The target was a flavin reductase family protein from Methanobacteriales. Its binding site spanned helices, strands and loops, mixing aromatic surfaces with charged side chains and exposed backbone.

Target sequence: MELELSQFYRVMAPRTTIIVTTVNRKGEINAAPFSFTMPVSVNPPLLALASVPTHHTYHNLQETGEFVVNLPGEGILDQLWITSESFPAGVNELEKAHLTPKESLIVKAPGIKECTAQLECKVVMDLDCGDHQLVVGEVVRATALEESLLEGLLDVEKTKPLLHLGGKDFVVGDHRKRVE

Starting minibinder, 94 residues: SDEDEEKLARLIKYKAEELKYLAEFIERKVKEILKEYADGELSDEEALEKLEKQAERFVSLSERVIRSGGHKGFGEDPDDGESFLDLVERVRRR

The predicted pose of the binder on its target:
């Protein structure tokens, strides 16, 4: 069948799902989920996300140039969805979702304790991309729960990472296969 | 319901914040383009093309703000919940 071009991204799925935490100049915490994200470079270590410029996340990225990428598992799906809801400025979505801030070492924005990994990032590029801004961040610190790794890779059977299909639909990526 | 009226009031306030951010964002983009043009980095045609793209973005983002029903995350999918108009209609039916 032929697809509507505006819905092309629905077949580029399931997508890696993250929660991005930021702070504003007052230190107020913001959190929102993203699935328009990808690693970009290994050396230097860069990743990208597409941010809507009318959202608090983008405003905070402009103010502070810092963010944390948090890797959620199945166990916090409902909490992740709460962070997707629209709240006025100054509302801490981590509190609304009953998620625990984890103090970061390099950047001011906290990570999320309930996530399996946290990537502290500094913005290095911000490019016009239609109805989004393509924001590139350099990873300046990366931490993961030791028990979440198996031979240096994410142990997906334990961590059960969330992958976004679209809207409210997700896949749990918990089955590992290996090319021989 | 009283909960629906409260939700509508909070969403209107959030949309006002979004429109403020949109105005600030577009203003910054236009200023950057005009500065590049004034510095001789853009031809007349290049500057007009860039400004036209910002006008198109302003319209597209304004429509997204107006239609949004209360979800800022995953805003790439217009079907990710109740629209603003659906909520307004539900409140008005009483």
């Amino acid at each position: 069948m032929e697809l509507e071009l505006s819905q092309f991204y629905r077949v580029m799925a399931p997508r890696t799902t993250i929660i991005v935490t930021t702070v504003n100049r007052k230190g107020e915490i913001n959190a929102a989920p993203f699935s328009f994200t990808m690693p970009v470079s290994v050396n230097p270590p860069l990743l990208a996300l597409a941010s809507v410029p009318t959202h608090h996340t983008y405003h905070n990225l402009q103010e502070t140039g810092e963010f944390v990428v948090n890797l959620p598992g199945e166990g916090i799906l409902d909490q992740l969805w709460i962070t997707s809801e629209s709240f006025p400025a100054g509302v801490n979505e981590l509190e609304k979702a009953h998620l625990t801030p984890k103090e970061s070492l390099i950047v001011k924005a906290p990570g999320i304790k309930e996530c399996t990994a946290q990537l502290e990032c500094k913005v290095v590029m911000d490019l016009d991309c239609g109805d989004h801004q393509l924001v590139v961040g350099e990873v300046v610190r990366a931490t993961a729960l030791e028990e979440s790794l198996l031979e240096g890779l994410l142990d997906v059977e334990k961590t059960k990472p969330l992958l976004h299909l679209g809207g409210k639909d997700f896949v749990v990526g918990d089955h590992r296969k290996r090319v021989e | 319901s009283d909960e629906d009226e409260e939700k509508l009031a909070r969403l209107i306030k959030y949309k006002a914040e979004e429109l403020k951010y949109l105005a600030e964002f577009i203003e910054r983009k236009v200023k950057e383009i005009l500065k590049e043009y004034a510095d001789g980095e853009l031809s007349d045609e290049e500057a007009l093309e860039k400004l036209e793209k910002q006008a198109e973005r302003f319209v597209s983002l304004s429509e997204r703000v107006i239609r949004s029903g209360g979800h800022k995350g995953f805003g790439e999918d217009p079907d990710d919940g109740e629209s603003f108009l659906d909520l307004v209609e539900r409140v008005r039916r009483r």

The binder began with two helices against the region around target T54, and a following loop reaching toward target P33 and W81. Every structure and binding outcome here was predicted by computation, and none was measured.

## Mutant 1: E18R, K29Q, R57I

Set against the starting design, E18R, K29Q and R57I lost on predicted binding. In helix 2, R57 had formed a salt bridge with target D128 and hydrogen bonds to target Q133 and the G130 and H132 backbones. Isoleucine only grazed G130. In helix 1, Q29 reduced another bridge with target D128 to a hydrogen bond, while R18 still bonded to target T54. Losing positive charge beside an acidic residue probably contributed.

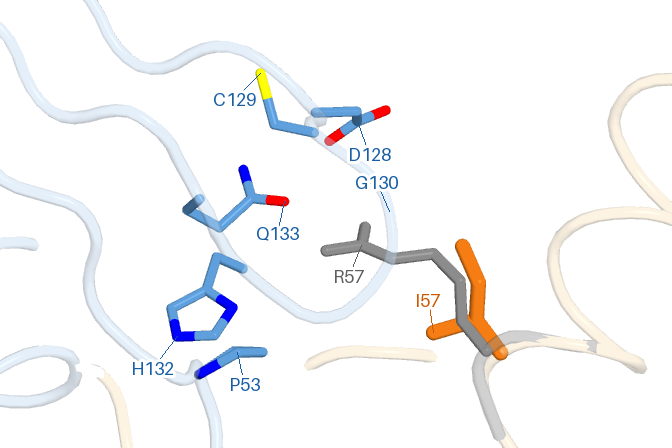
R57I near target D128, G130, H132 and Q133, with the old side chain gray, the new one orange and target residues blue. Throughout, dashed lines are the polar contacts of just the one model drawn; the text counts only contacts that most of the models share.

## Mutant 2: Y21G, E24D

With Y21G and E24D, predicted binding went down from the start, still the current lead. Y21 had rested against target T54, H56 and H59, and glycine kept none of this. E24 had only brushed target H59, and D24 made no lasting contact. The missing ring seemed the likelier cause, though glycine can also destabilize a helix.

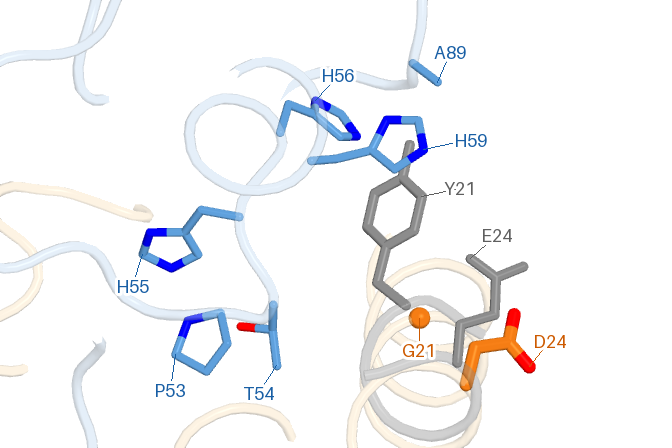
Y21G and E24D beside target T54, H56 and H59.

## Mutant 3: R57H, F74I

The R57H, F74I mutant was predicted to bind less avidly than the current lead. Of arginine's network, H57 kept only the bond to the target G130 backbone. In the loop, F74 had nestled among target residues including P33, F34, L80, W81, H164 and F170. The smaller isoleucine reached only P33, H164 and F170. Either loss could have explained the decline.

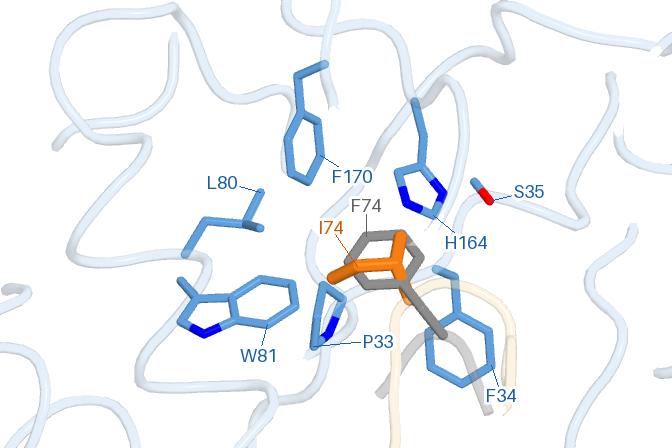
F74I among target P33, F34, W81, H164 and F170.

## Mutant 4: E17D, G81L

E17D and G81L rendered the binder more potent in predicted binding, and both were carried forward. In helix 1, the shorter D17 preserved hydrogen bonds to target H56 and the A89 backbone but gave up some packing. In the loop, L81 added contact with target W81, G167 and K168, where glycine had made no lasting contact. Burying leucine was a plausible benefit, but neither edit was tested alone.

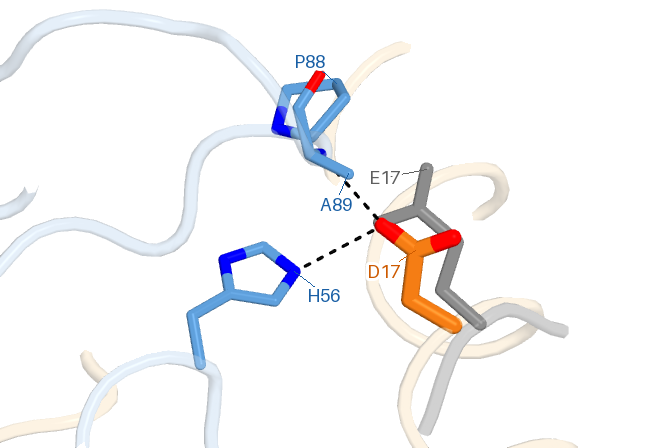
E17D beside target H56, P88 and A89.

## Mutant 5: D17Y, H71T

Given D17Y and H71T, the current lead was expected to bind about the same, and neither edit was kept. Y17 traded hydrogen bonds for packing against target H56, P88 and A89. Loop residue T71 still met target S84 but lost histidine's reach to W81 and E85. Both edits may have been tolerated, or their effects may have cancelled.

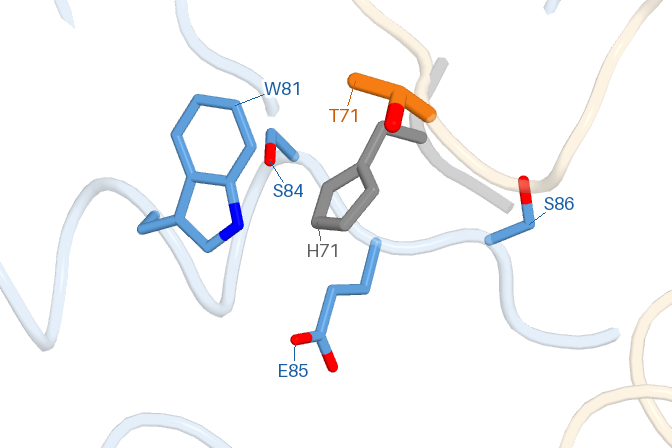
H71T beside target W81, S84 and E85.

## Mutant 6: E76T, L81E

E76T with L81E versus the current lead was a predicted tie, so the lead stayed. E76 had lain against target Y9 and F36, whereas threonine just skimmed target H164. E81 lost all of leucine's contacts. These losses did not explain a tie, and they cautioned against crediting leucine alone for the earlier gain.

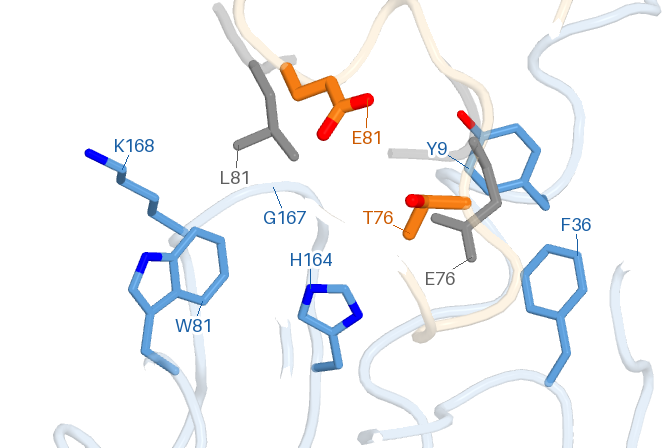
E76T and L81E with target Y9, F36, W81 and H164.

## Mutant 7: E18V, D77E

Predicted binding fell sharply with E18V and D77E. V18 still touched target T54 but could not keep glutamate's hydrogen bond. In the loop, D77 had made a salt bridge with target R10 and a backbone hydrogen bond to target Y9. E77 lost both despite having the same charge, which suggested that side-chain length mattered there. Either edit could have driven the drop.

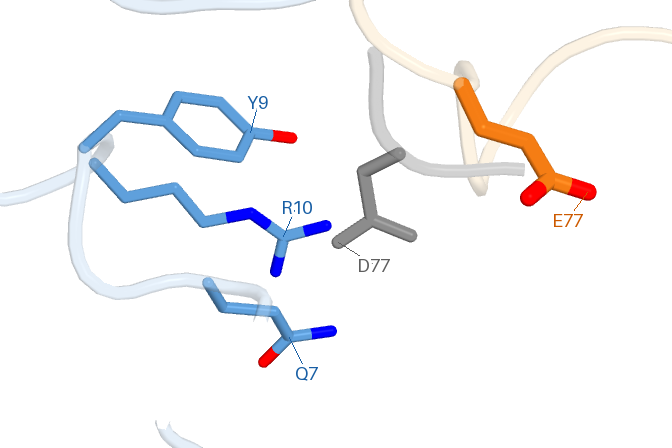
D77E near target Y9 and R10.

## Mutant 8: R57Y, F74H, E76D

The mutant carrying R57Y, F74H and E76D was expected to bind less avidly than the current lead. Y57 retained arginine's hydrogen bonds but not its salt bridge with target D128. H74 made backbone hydrogen bonds to target P33 and S35, yet lost phenylalanine's broad packing. D76 swapped its packing for bonds to target H164 and G167. The new polar contacts apparently did not repay the losses.

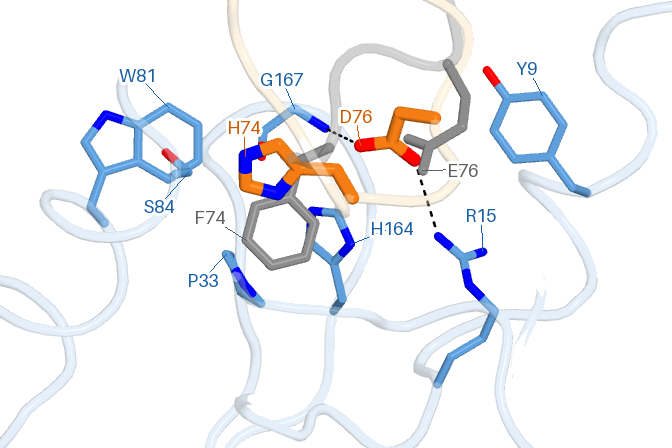
F74H and E76D among target P33, W81, H164 and G167.

## Mutant 9: L61Q, H71G

L61Q and H71G left the binder less potent in modelled binding. In helix 2, L61 had leaned on target P53 and D131, while glutamine instead bonded to the D131 backbone. G71 made a backbone bond to target S86 but surrendered histidine's contact with W81, S84 and E85. Both edits exchanged packing for hydrogen bonding, seemingly a poor trade overall.

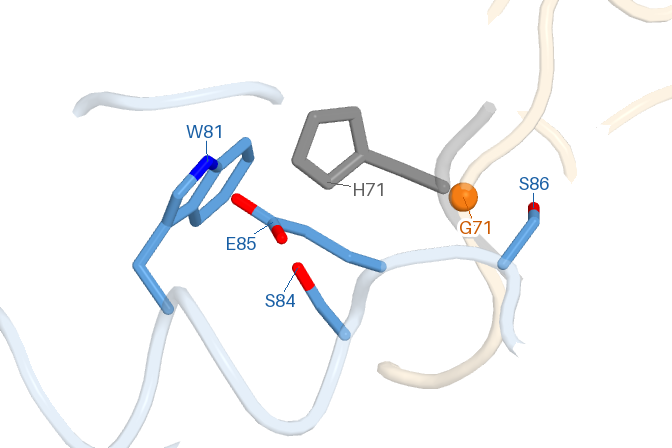
H71G beside target W81, S84, E85 and S86.

## Mutant 10: L61T, K72T, F74S

Given L61T, K72T and F74S, the binder was predicted to bind worse. Loop residue K72 had bridged to target E93 and hydrogen-bonded to the target backbone at A31 and T83 through E85, whereas threonine scarcely reached S84. T61 left target P53 and D131, and S74 rested only against target F34. With several anchors removed together, none could be singled out.

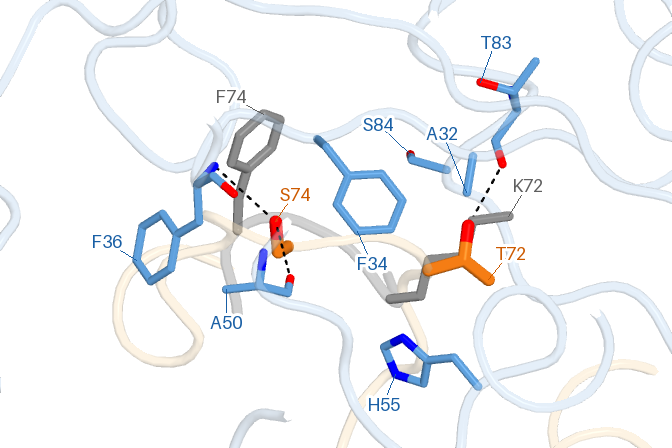
F74S and K72T near target A32, F34, T83 and S84, with the old binder laid onto the new pose.

## Mutant 11: G70P, P78D

Against the current lead, G70P with P78D took the predicted advantage, and both were carried forward. P70 kept its backbone bond to target S86 and added another, while binder G69 also engaged S86. D78 bonded to the target G167 backbone, where proline had lacked a stable partner. Proline restricts backbone motion, so relocating it may have favored a better-fitting loop shape.

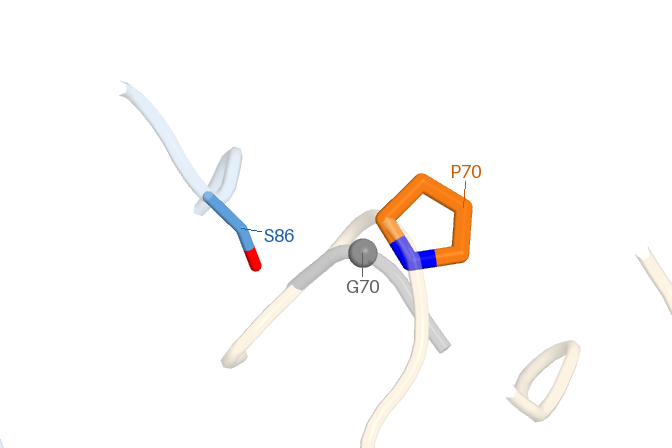
G70P beside target S86.

## Mutant 12: G73S, E76A

Predicted binding stayed roughly level with G73S and E76A, and the current lead was retained. S73 lost glycine's backbone bond to target S84. A76 lost a salt bridge with target R15 and a bond to G167, but lay against target Y9 and F36. New backbone bonds from binder F74 to target S35 may have compensated.

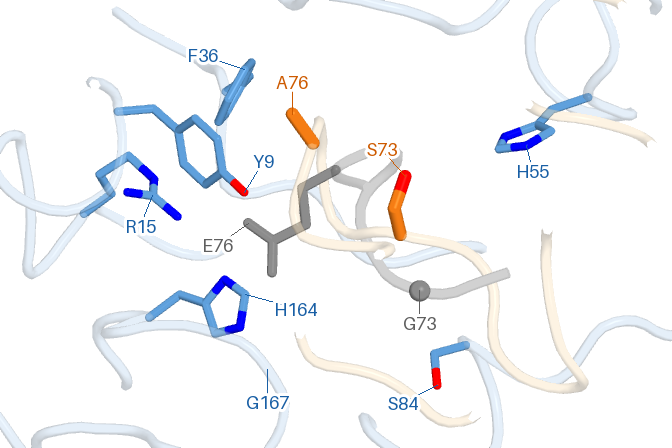
E76A and G73S with target Y9, R15, F36 and S84.

## Mutant 13: V65S, H71W

The V65S, H71W mutant was predicted to bind far less avidly than the current lead. In helix 2, serine lost valine's contact with target T54, and binder E18 lost its hydrogen bond to that same residue. W71 met target W81 and E85 just as histidine had. This pointed toward disruption around target T54, although a cost from tryptophan's bulk remained possible.

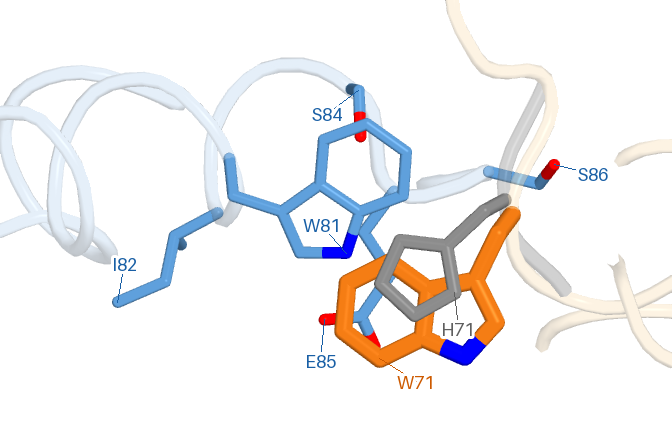
H71W beside target W81, S84 and E85.

## Mutant 14: A23E, G73S, E76G

A23E, G73S and E76G made the binder more potent in computed binding, and this mutant became the current lead. Position 23, in helix 1, had no lasting target contact before or after. S73 again lost the bond to target S84, while G76 replaced glutamate's contacts with a backbone bond to target Y9. Since G73S with E76A had only tied, the difference presumably came from glycine's backbone freedom, an indirect effect of E23, or both.

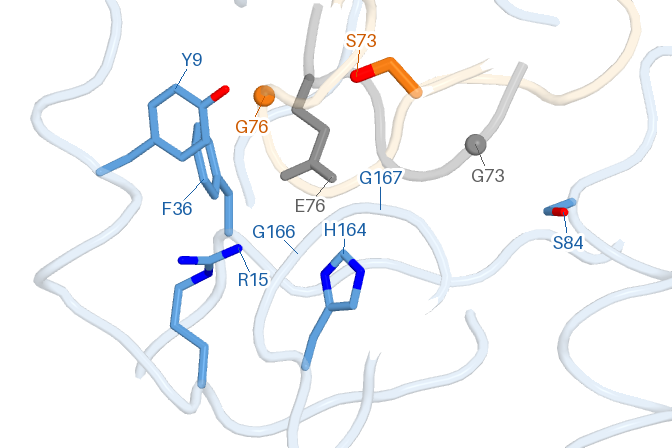
E76G and G73S with target Y9, R15 and S84.

## Mutant 15: K13A, R94N

Given K13A and R94N, the binder was expected to bind much as before, and neither edit was kept. In helix 1, alanine touched target P88 as lysine had, suggesting that this contact needed no long, charged side chain. Position 94, at the binder's tail, had no stable target partner in either form.

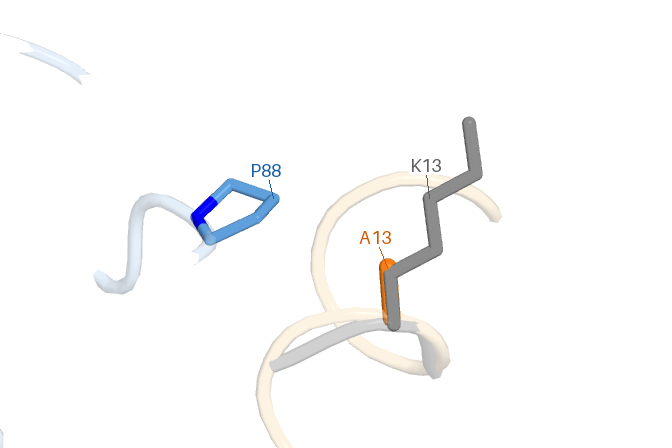
K13A beside target P88.

## The final design

Mutant 14 was the best overall, carrying E17D, A23E, G70P, G73S, E76G, P78D and G81L. It was predicted to bind far better than the start, with a confidently modelled interface.

Final sequence: SDEDEEKLARLIKYKADELKYLEEFIERKVKEILKEYADGELSDEEALEKLEKQAERFVSLSERVIRSGPHKSFGGDDDDLESFLDLVERVRRR

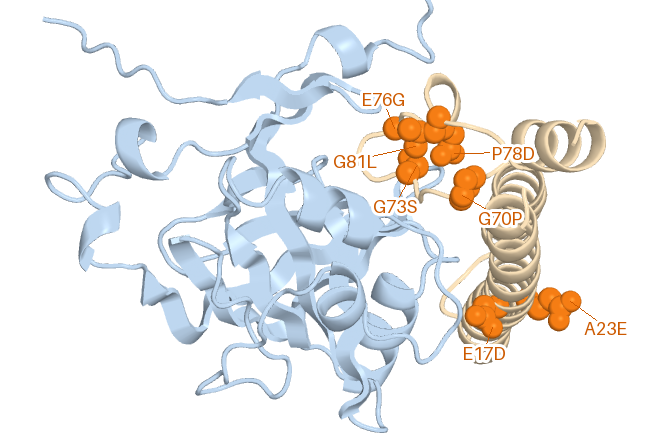
The final complex, with the target pale blue, the binder pale orange and side chains that differ from the start as orange spheres.

## What the target wanted

Along the binder's helices, the predictions favored aromatic or aliphatic side chains at Y21, L61 and V65 around target P53 and T54, with E18 supplying a hydrogen bond. They also favored positive charge at binder K29 and R57, facing target D128.

In the binder's loop, they favored a histidine ring at 71, a long lysine at 72, a hydrophobic phenyl ring at 74 and a short aspartate at 77. Predicted gains came in groups: D17 with L81, P70 with D78, and E23 with S73 and G76. Binder positions 13, 17, 76, 81 and 94 appeared tolerant.

Because edits always came together, each preference remained an inference. The predictions argued against shrinking the packing residues or making them polar, removing the charges facing target D128, and especially pairing E18V with D77E or V65S with H71W.